# Substitutions in a minibinder against a DUF4279 protein

The target is a DUF4279 domain-containing protein from Litoreibacter albidus. Its site spans several β-strands and the neighboring loops.

Target sequence: MNAVANYFDVELLIRHPKLSADEITKTLDLTPDVSFNVGEQRVTPVGTTLDGKYRHSSWSLSWQFVSEKRFFACVESVLNKLKPKQSFFVQIAEEGGKTMLNLKLYGRVHSGDVGTMKLIEALKQMEILLGLEVFPDWDEAEESLNTLARQAQKMN

Starting binder, a 78-residue minibinder: MRKRIVFNLEEFDIDKIDEVLRALEETLEAAAKLPNATVEVRVPPGVSEADRERVRELLKKHRVPGHRNLMSPLPDWD

Predicted complex (target, then binder):
Amino acid sequence: MNAVANYFDVELLIRHPKLSADEITKTLDLTPDVSFNVGEQRVTPVGTTLDGKYRHSSWSLSWQFVSEKRFFACVESVLNKLKPKQSFFVQIAEEGGKTMLNLKLYGRVHSGDVGTMKLIEALKQMEILLGLEVFPDWDEAEESLNTLARQAQKMN
Amino acid sequence: MRKRIVFNLEEFDIDKIDEVLRALEETLEAAAKLPNATVEVRVPPGVSEADRERVRELLKKHRVPGHRNLMSPLPDWD
């Protein structure tokens, strides 16, 4: 098993046309992986300045889970940690912002889960979207061949 | 311990795609020097398939064992 196939992510994404990412950090008491403040000069991650200014604040944070866990249950567990801040997420939506819990699945062939009505109701109450991204493993066939080659080398 | 780097094409002028791809390559080169990195590229729906393929080629060119170079399929959720 390689590191890409060993986990999935649940990512909290927030975009806001007026509220700064620093204010989001302070209110949630969570340090983001990545953030931009609306109205600031666009820069690349390595510091190169580009034309224009950010049109909205962006804030994101990811949690990793082992691939054996049920991924909708993990989304629910993250949502439960956010629930004490429900009024803030509702405020974001009222102010024209958007919030998403984004499920990222890597290299999966046969995977599935069942979402509960409790999860769906909680997402609605908190004004949080549910996203899904699947990143297929384009090298799956090569990985199978490499495994067979290694096994053949070990046969003595 | 994993460094997450997000490159969002939505936040750049699509009409200057060559400049943006050059900036993306600089970012990938810098990330390749880190012990563990994930580089996520967010590509809005208005970017052509030809330009999406140019992004995929850059991500593949700069692949490092133990790193993740990802192109996000998320649509504009505005």
């Amino acid at each position: 098993m390689n590191a890409v196939a060993n986990y999935f992510d649940v990512e909290l994404l927030i975009r806001h046309p007026k509220l700064s990412a620093d204010e989001i950090t302070k209110t949630l008491d969570l340090t983001p992986d990545v953030s931009f403040n609306v109205g600031e000069q666009r820069v690349t991650p390595v510091g190169t300045t580009l034309d224009g200014k950010y049109r909205h604040s962006s804030w994101s944070l990811s949690w990793q889970f082992v691939s054996e866990k049920r991924f909708f249950a993990c989304v629910e567990s993250v949502l439960n940690k956010l629930k004490p801040k429900q009024s803030f997420f509702v405020q974001i939506a009222e102010e024209g912002g958007k919030t998403m819990l984004n499920l990222k699945l890597y290299g999966r062939v046969h995977s599935g889960d069942v979402g509960t009505m409790k999860l769906i109701e909680a997402l609605k109450q908190m004004e949080i979207l549910l996203g899904l991204e699947v990143f297929p493993d384009w090298d799956e066939a090569e990985e199978s061949l490499n495994t067979l080659a290694r096994q053949a080398q070990k046969m003595n | 311990m994993r460094k997450r780097i997000v490159f969002n094409l939505e936040e750049f002028d699509i009409d200057k795609i060559d400049e943006v791809l050059r900036a993306l390559e600089e970012t990938l080169e810098a990330a390749a020097k880190l012990p563990n990195a994930t580089v996520e590229v967010r590509v809005p729906p208005g970017v052509s398939e030809a330009d999406r393929e140019r992004v995929r080629e850059l991500l593949k060119k700069h692949r490092v064992p133990g790193h993740r170079n990802l192109m996000s399929p998320l649509p504009d959720w505005d």

All structures and outcomes here are computed predictions of the interface, not measurements. Each variant alters the running best binder, initially the starting sequence.

## 1. R2M, F12W, S72F

Binder R2, in a loop, hydrogen-bonds to target Y7; helix residue F12 rests on target L50; strand residue S72 hydrogen-bonds to target E133. The set is likely neutral for binding relative to the running best and is not kept. M2 finds no stable partner, W12 moves onto target R42, and F72 lies against target E133. New packing may offset the lost hydrogen bonds.

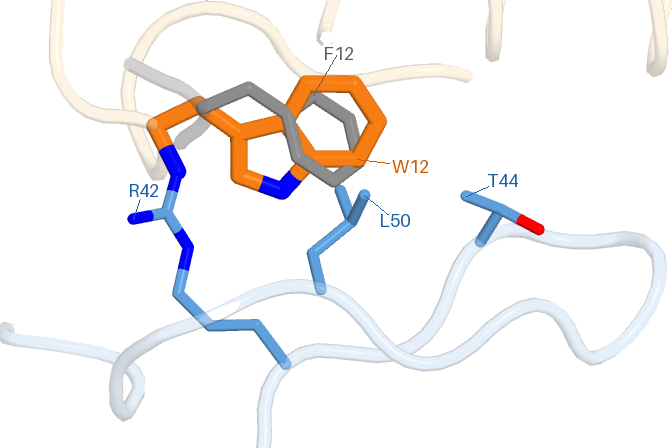
F12W with target R42, T44 and L50, showing the old side chain in gray, the new in orange and target residues in blue. Each close-up shows one of several predicted models, with close polar atoms joined by dashes; the text follows the consensus of the predictions, so the two can differ.

## 2. E10Y, F12Y

Binder loop residue E10 forms a salt bridge with target R15, and F12 touches target L50. With this variant, binding is expected to stay level, so the running best stands. Y10 lies against target R15 and its backbone hydrogen-bonds to target R42, perhaps compensating for the salt bridge. Y12 makes no lasting contact.

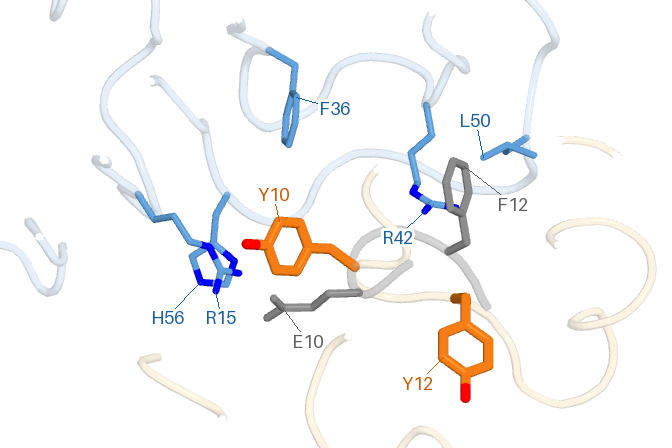
E10Y and F12Y near target R15, R42 and L50.

## 3. V6E, E11D, L70K

Binder strand residues V6 and L70 contact target V34 and F135, respectively. Binder E11, in the first helix, pairs with target R42 and hydrogen-bonds to target H56. Should these substitutions be made, predicted recognition deteriorates, and they are dropped. The binder cannot be placed reliably, so any explanation is tentative, though charges beside hydrophobic partners may be costly.

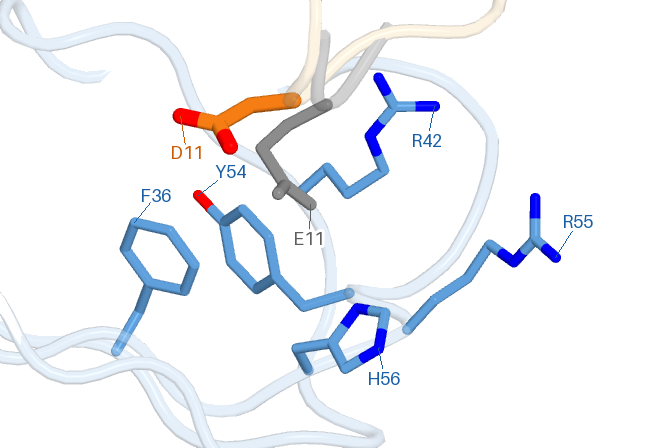
E11D near target R42, R55 and H56.

## 4. R4F, F12Y

Binder R4, in the first strand, forms a salt bridge with target E11 and a hydrogen bond with target S60, and lies near positively charged target K104. Binder F12 touches target L50. Applied to this binder, the pair is predicted to be beneficial and becomes the running best.

F4 settles against target D33 and S62. Y12 lies along target R42 and R55 and hydrogen-bonds to the target K53 backbone, while binder D13 gains a salt bridge with target R42. Relieved repulsion and new ring contacts could both contribute.

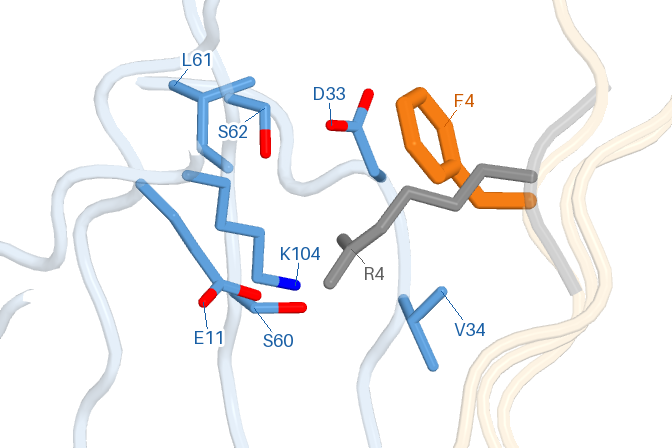
R4F among target E11, D33, S62 and K104.

## 5. W77F

Binder W77, in the terminal loop, covers target L13, K98, T99, M100 and L129. W77F is likely detrimental to binding relative to the running best and is discarded. F77 reaches only target R15 and K98, and the binder repositions. The smaller ring probably cannot span the partly hydrophobic patch that the indole covers.

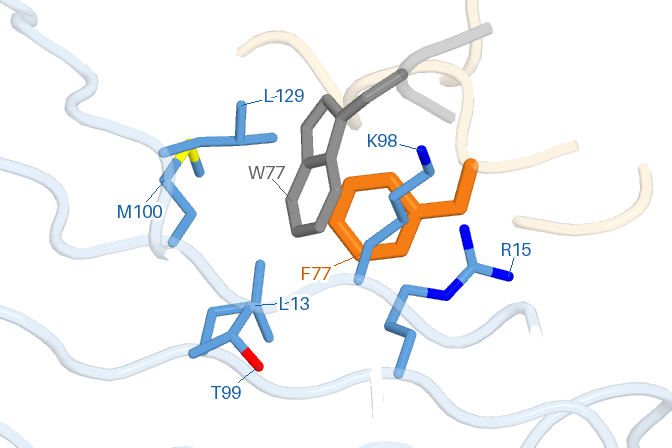
W77F beside target L13, R15, K98 and M100.

## 6. N8E

Binder N8, in the first strand, hydrogen-bonds through its backbone to target R42. With N8E, binding is expected to increase, and the variant becomes the running best. E8 forms a salt bridge with target R15, leans on target F36 and hydrogen-bonds to target S58. Its extra length probably lets it reach the aromatic ring while presenting a carboxylate to the polar partners.

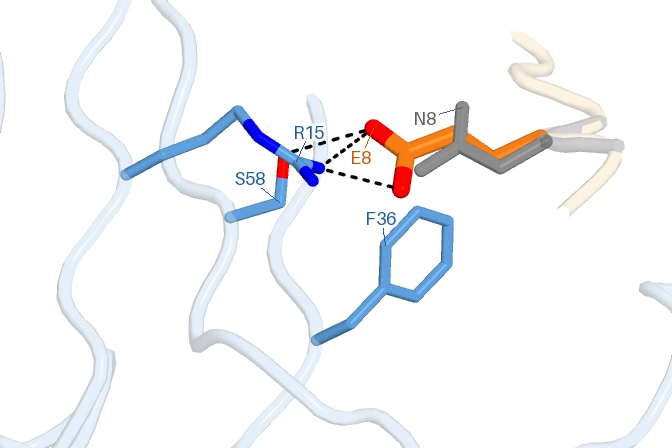
N8E with target R15, F36 and S58.

## 7. V6I

Binder V6 now sits against target V34 and F36. Should V6I be made, modelled recognition deteriorates, so valine stays. I6 touches the same residues, and the contacts do not explain the decline. The space may be too snug for another carbon.

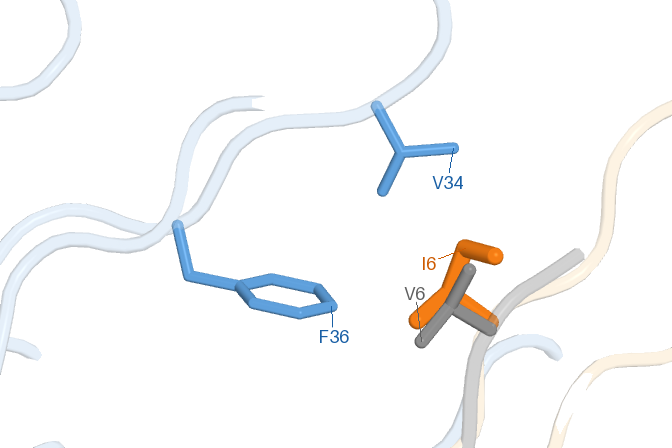
V6I against target V34 and F36.

## 8. F4R

Binder F4 rests against target D33 and S62. Applied to this binder, F4R is predicted to be detrimental and is not kept. R4 forms salt bridges with target E11 and D33 and hydrogen-bonds to target S62, but again approaches target K104. Binder R2 also loses target D9 and Q64. This isolated reversal suggests that a neutral ring suits the mixed charges here better than arginine, and that R4F contributed in variant 4.

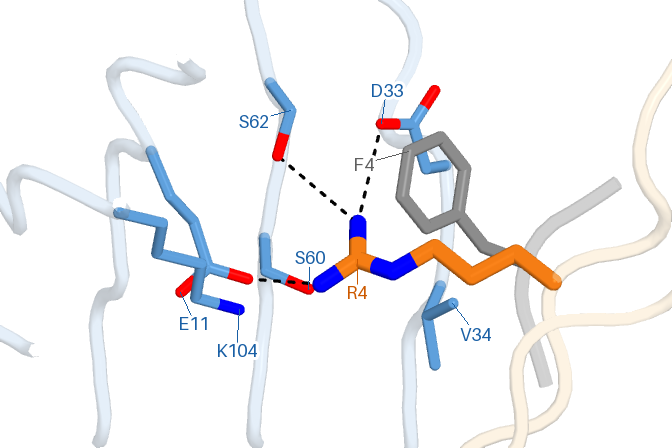
F4R among target E11, D33, S62 and K104.

## 9. F4R, L74Y

Binder F4 contacts target D33 and S62, and loop residue L74 touches target R15. The pair is likely detrimental to binding relative to the running best and is dropped. R4 regains the same salt bridges and unfavorable neighbor, while Y74 keeps the target R15 contact. F4R could account for the decline, with tyrosine failing to make up for it.

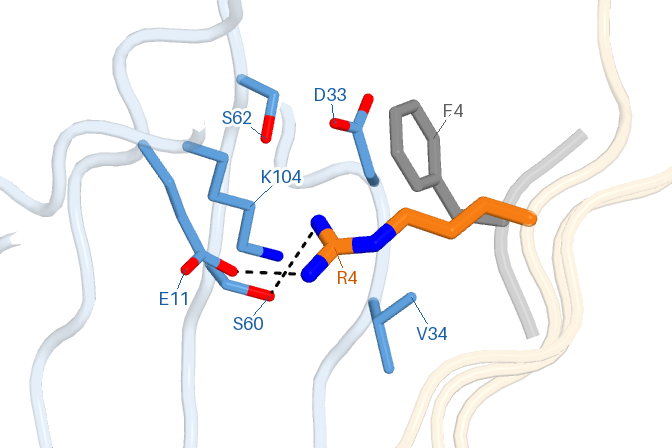
F4R near target E11, D33, S60 and K104.

## 10. F4E, L70R

Binder F4 lies against target D33 and S62, and L70, in the third strand, against target Y106 and F135. With this variant, binding is expected to decrease, and the running best stands. E4 only grazes target V34. R70 keeps target F135 and pairs with target E133, but loses target Y106 and approaches target K104. Lost packing at either position, or the new repulsion, may outweigh the salt bridge.

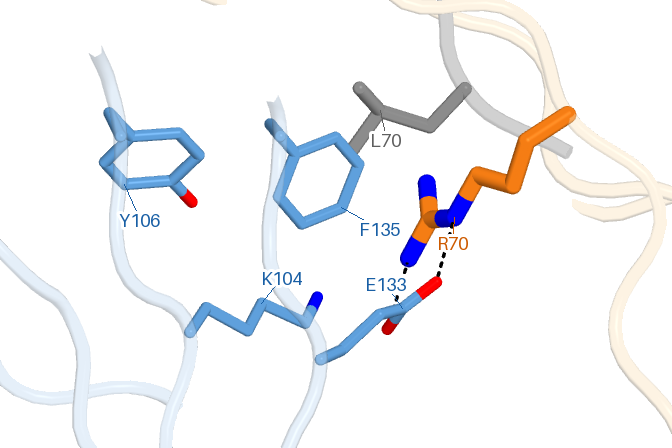
L70R with target K104, Y106, E133 and F135.

## 11. E8M, Y12W, L74Q

Binder E8 engages target R15, F36 and S58; Y12 engages target R42, K53 and R55; L74 touches target R15. Should these substitutions be made, predicted recognition continues essentially unaltered, and they are not adopted. M8 retains target F36 and makes a backbone hydrogen bond to target R42. W12 contacts target R55 and hydrogen-bonds to the target D51 backbone, while Q74 has no consistent partner. Reach may matter as much as charge at position 8, although the other changes could mask a cost.

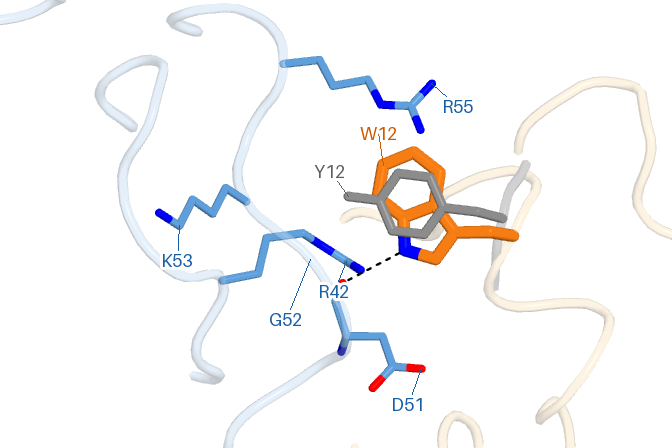
Y12W near target R42, D51 and R55.

## 12. V6P, E40R

Binder V6 contacts target V34 and F36. Binder E40, in the second strand, pairs with target K104 but sits near acidic target E11 and E133. Applied to this binder, the pair is predicted to be detrimental and is discarded.

R40 forms salt bridges with both acids, yet the binder moves, P6 retains only target V34, and binder E8 loses target F36 and S58. Proline lacks a backbone NH and may distort the strand, hiding any benefit of the charge reversal.

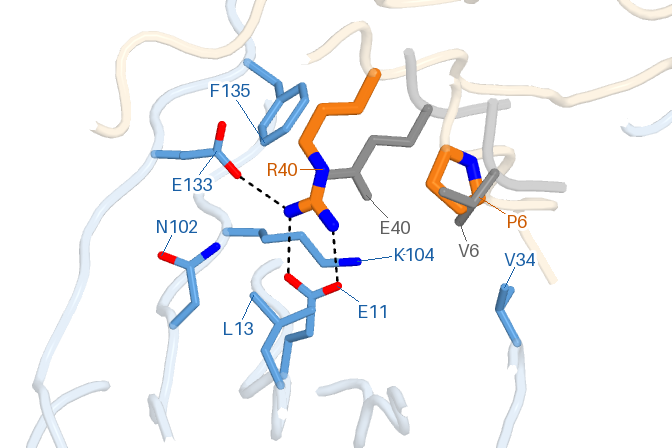
E40R and V6P near target E11, V34, K104 and E133.

## 13. F7L, E40P

Binder F7, in the first strand, covers target T44 and L50, while E40 pairs with target K104. These substitutions are likely detrimental to binding relative to the running best and are not kept. L7 scarcely reaches either partner, and P40 has no persistent contact. Leucine's shorter reach, the lost salt bridge or a proline-disturbed strand could each be responsible.

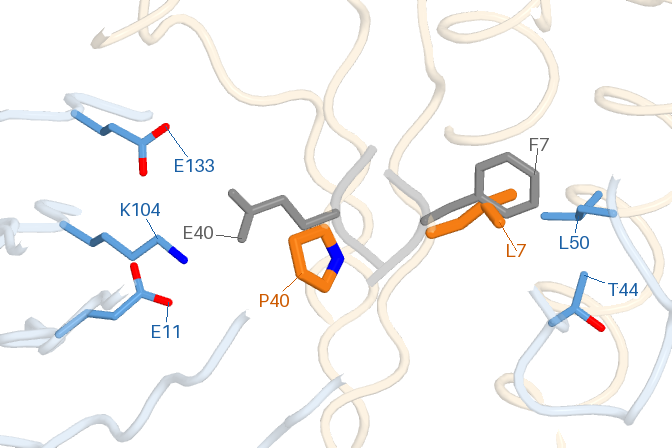
F7L and E40P with target T44, L50 and K104.

## 14. F4M, R68E

Binder F4 touches target D33 and S62. Binder R68, in the third strand, lies along target Y7 and Y106 and hydrogen-bonds to the former. With this variant, binding is expected to decrease, so it is dropped. The binder shifts, leaving M4 without a regular partner and E68 only brushing target F135. Cationic side chains often sit well on aromatic rings, which may make glutamate a poor replacement, but the loss of F4 confounds this reading.

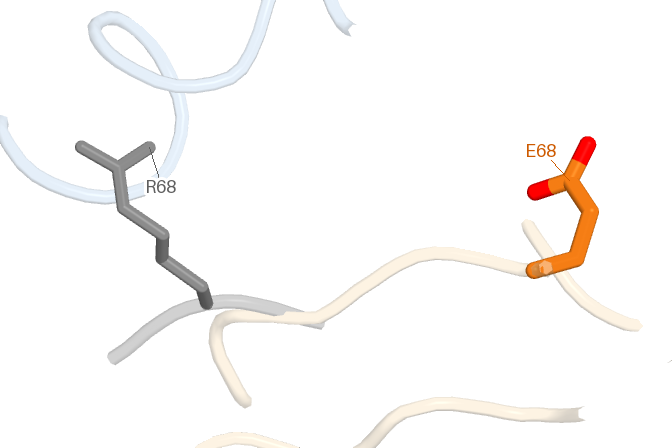
R68E, with the old binder overlaid on the new pose and no target residue near enough to draw.

## 15. E8D, Y12F, L74P

Binder E8 contacts target R15, F36 and S58; Y12 contacts target R42, K53 and R55; L74 contacts target R15. Should these substitutions be made, predicted recognition deteriorates sharply, and the running best stands. D8 and F12 only skim target R42, and P74 holds no contact. Binder V6, D13 and E26 also lose interactions. Aspartate keeps the charge but seems too short for glutamate's partners, though the missing hydroxyl and the proline may share the blame.

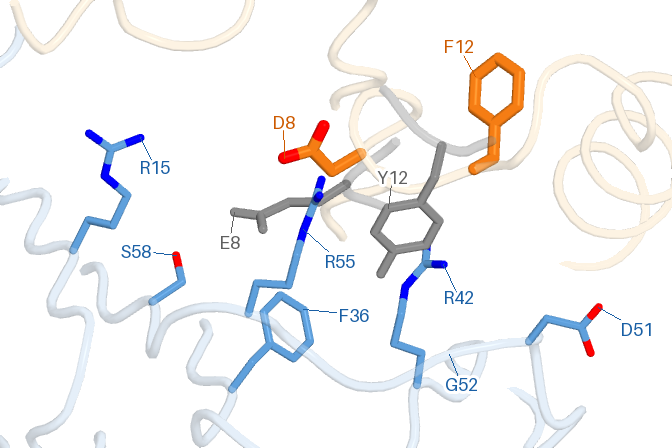
Y12F and E8D near target R15, F36, R42, R55 and S58.

## 16. F7M, Y12E, P73F

Binder F7 covers target T44 and L50, Y12 engages target R42, K53 and R55, and P73, in the third strand, touches target E133. Applied to this binder, the set is predicted to be beneficial and becomes the running best.

M7 lies against target T44 and P45, while E12 makes only glancing contact with target R55. F73 reaches target M100 and E133, with a backbone hydrogen bond to the latter. Replacing proline frees a backbone NH, a plausible source of the gain, but no substitution is isolated.

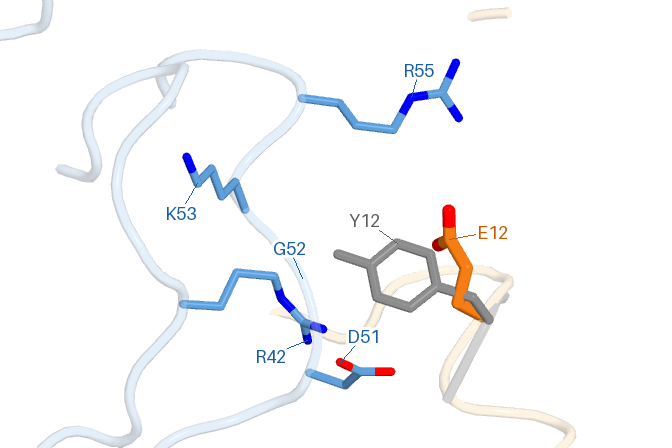
Y12E near target R42, K53 and R55.

## 17. I5L, R68K

Binder I5, in the first strand, rests on target P45, and R68 now leans on target Y106. The pair is likely beneficial for binding relative to the running best and is carried forward. L5 keeps target P45, K68 lies against both target Y7 and Y106, and binder F4 gains target V34. Lysine may fit the tyrosines better while preserving the positive charge, though leucine could also contribute.

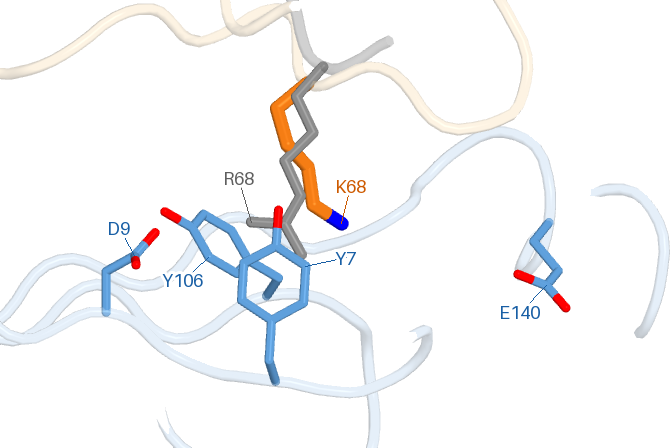
R68K with target Y7, D9 and Y106.

## 18. F4H, A23M

Binder F4 contacts target D33 and V34, while A23, in the first helix, only brushes target T44 and L50. With this variant, binding is expected to decrease, so it is not kept. M23 reaches target T44, T48 and L50, but H4 retains only target V34, and binder R2 loses target D9 and Q64. The smaller, more polar ring may cost more than methionine adds, or methionine may crowd the loop.

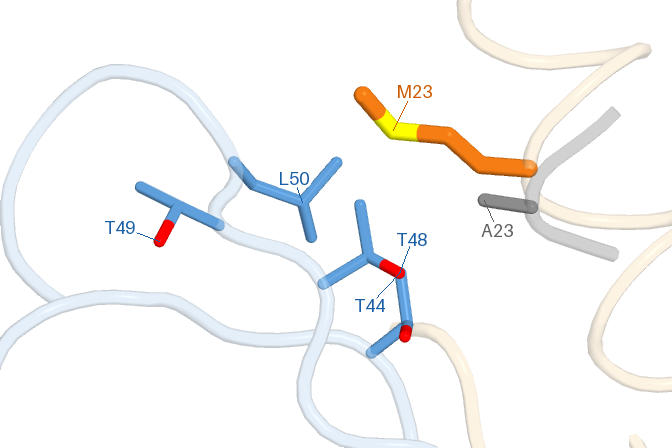
A23M against target T44, T48 and L50.

## What the target wants from a binder

The overall best is variant 17, which is predicted to bind far better than the start and has a confidently modelled interface. It carries R4F, I5L, F7M, N8E, F12E, R68K and P73F.

Final binder: MRKFLVMELEEEDIDKIDEVLRALEETLEAAAKLPNATVEVRVPPGVSEADRERVRELLKKHRVPGHKNLMSFLPDWD

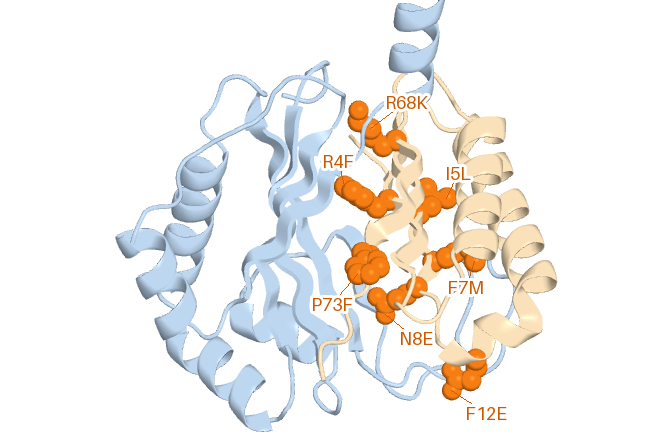
The final complex, with the target in pale blue, the binder in pale orange and side chains that differ from the start as orange spheres.

The predictions favor a largely hydrophobic first strand on the binder: phenylalanine at 4 against target D33 and V34, valine at 6 against target V34 and F36, and a long side chain at 8, such as glutamate, reaching target R15, F36 and S58. They also favor tryptophan at 77 over target L13, K98 and M100. These preferences rest on single substitutions.

Support from combined changes is less direct. It favors binder L5 and M7 on the target loop at P45 and T44, K68 and L70 on the aromatic patch of target Y7, Y106 and F135, and F73 beside target E133. Binder position 12 accepts varied side chains, and in the final model its glutamate pairs with target R55.

The predictions argue against arginine at binder position 4, isoleucine at 6 and phenylalanine at 77. More tentatively, they disfavor other replacements of F4, aspartate at 8, glutamate at 68, charge at 6 or 70, and new prolines in the strands. An added salt bridge does not guarantee better predicted binding, particularly when it costs packing or puts a positive charge beside target K104.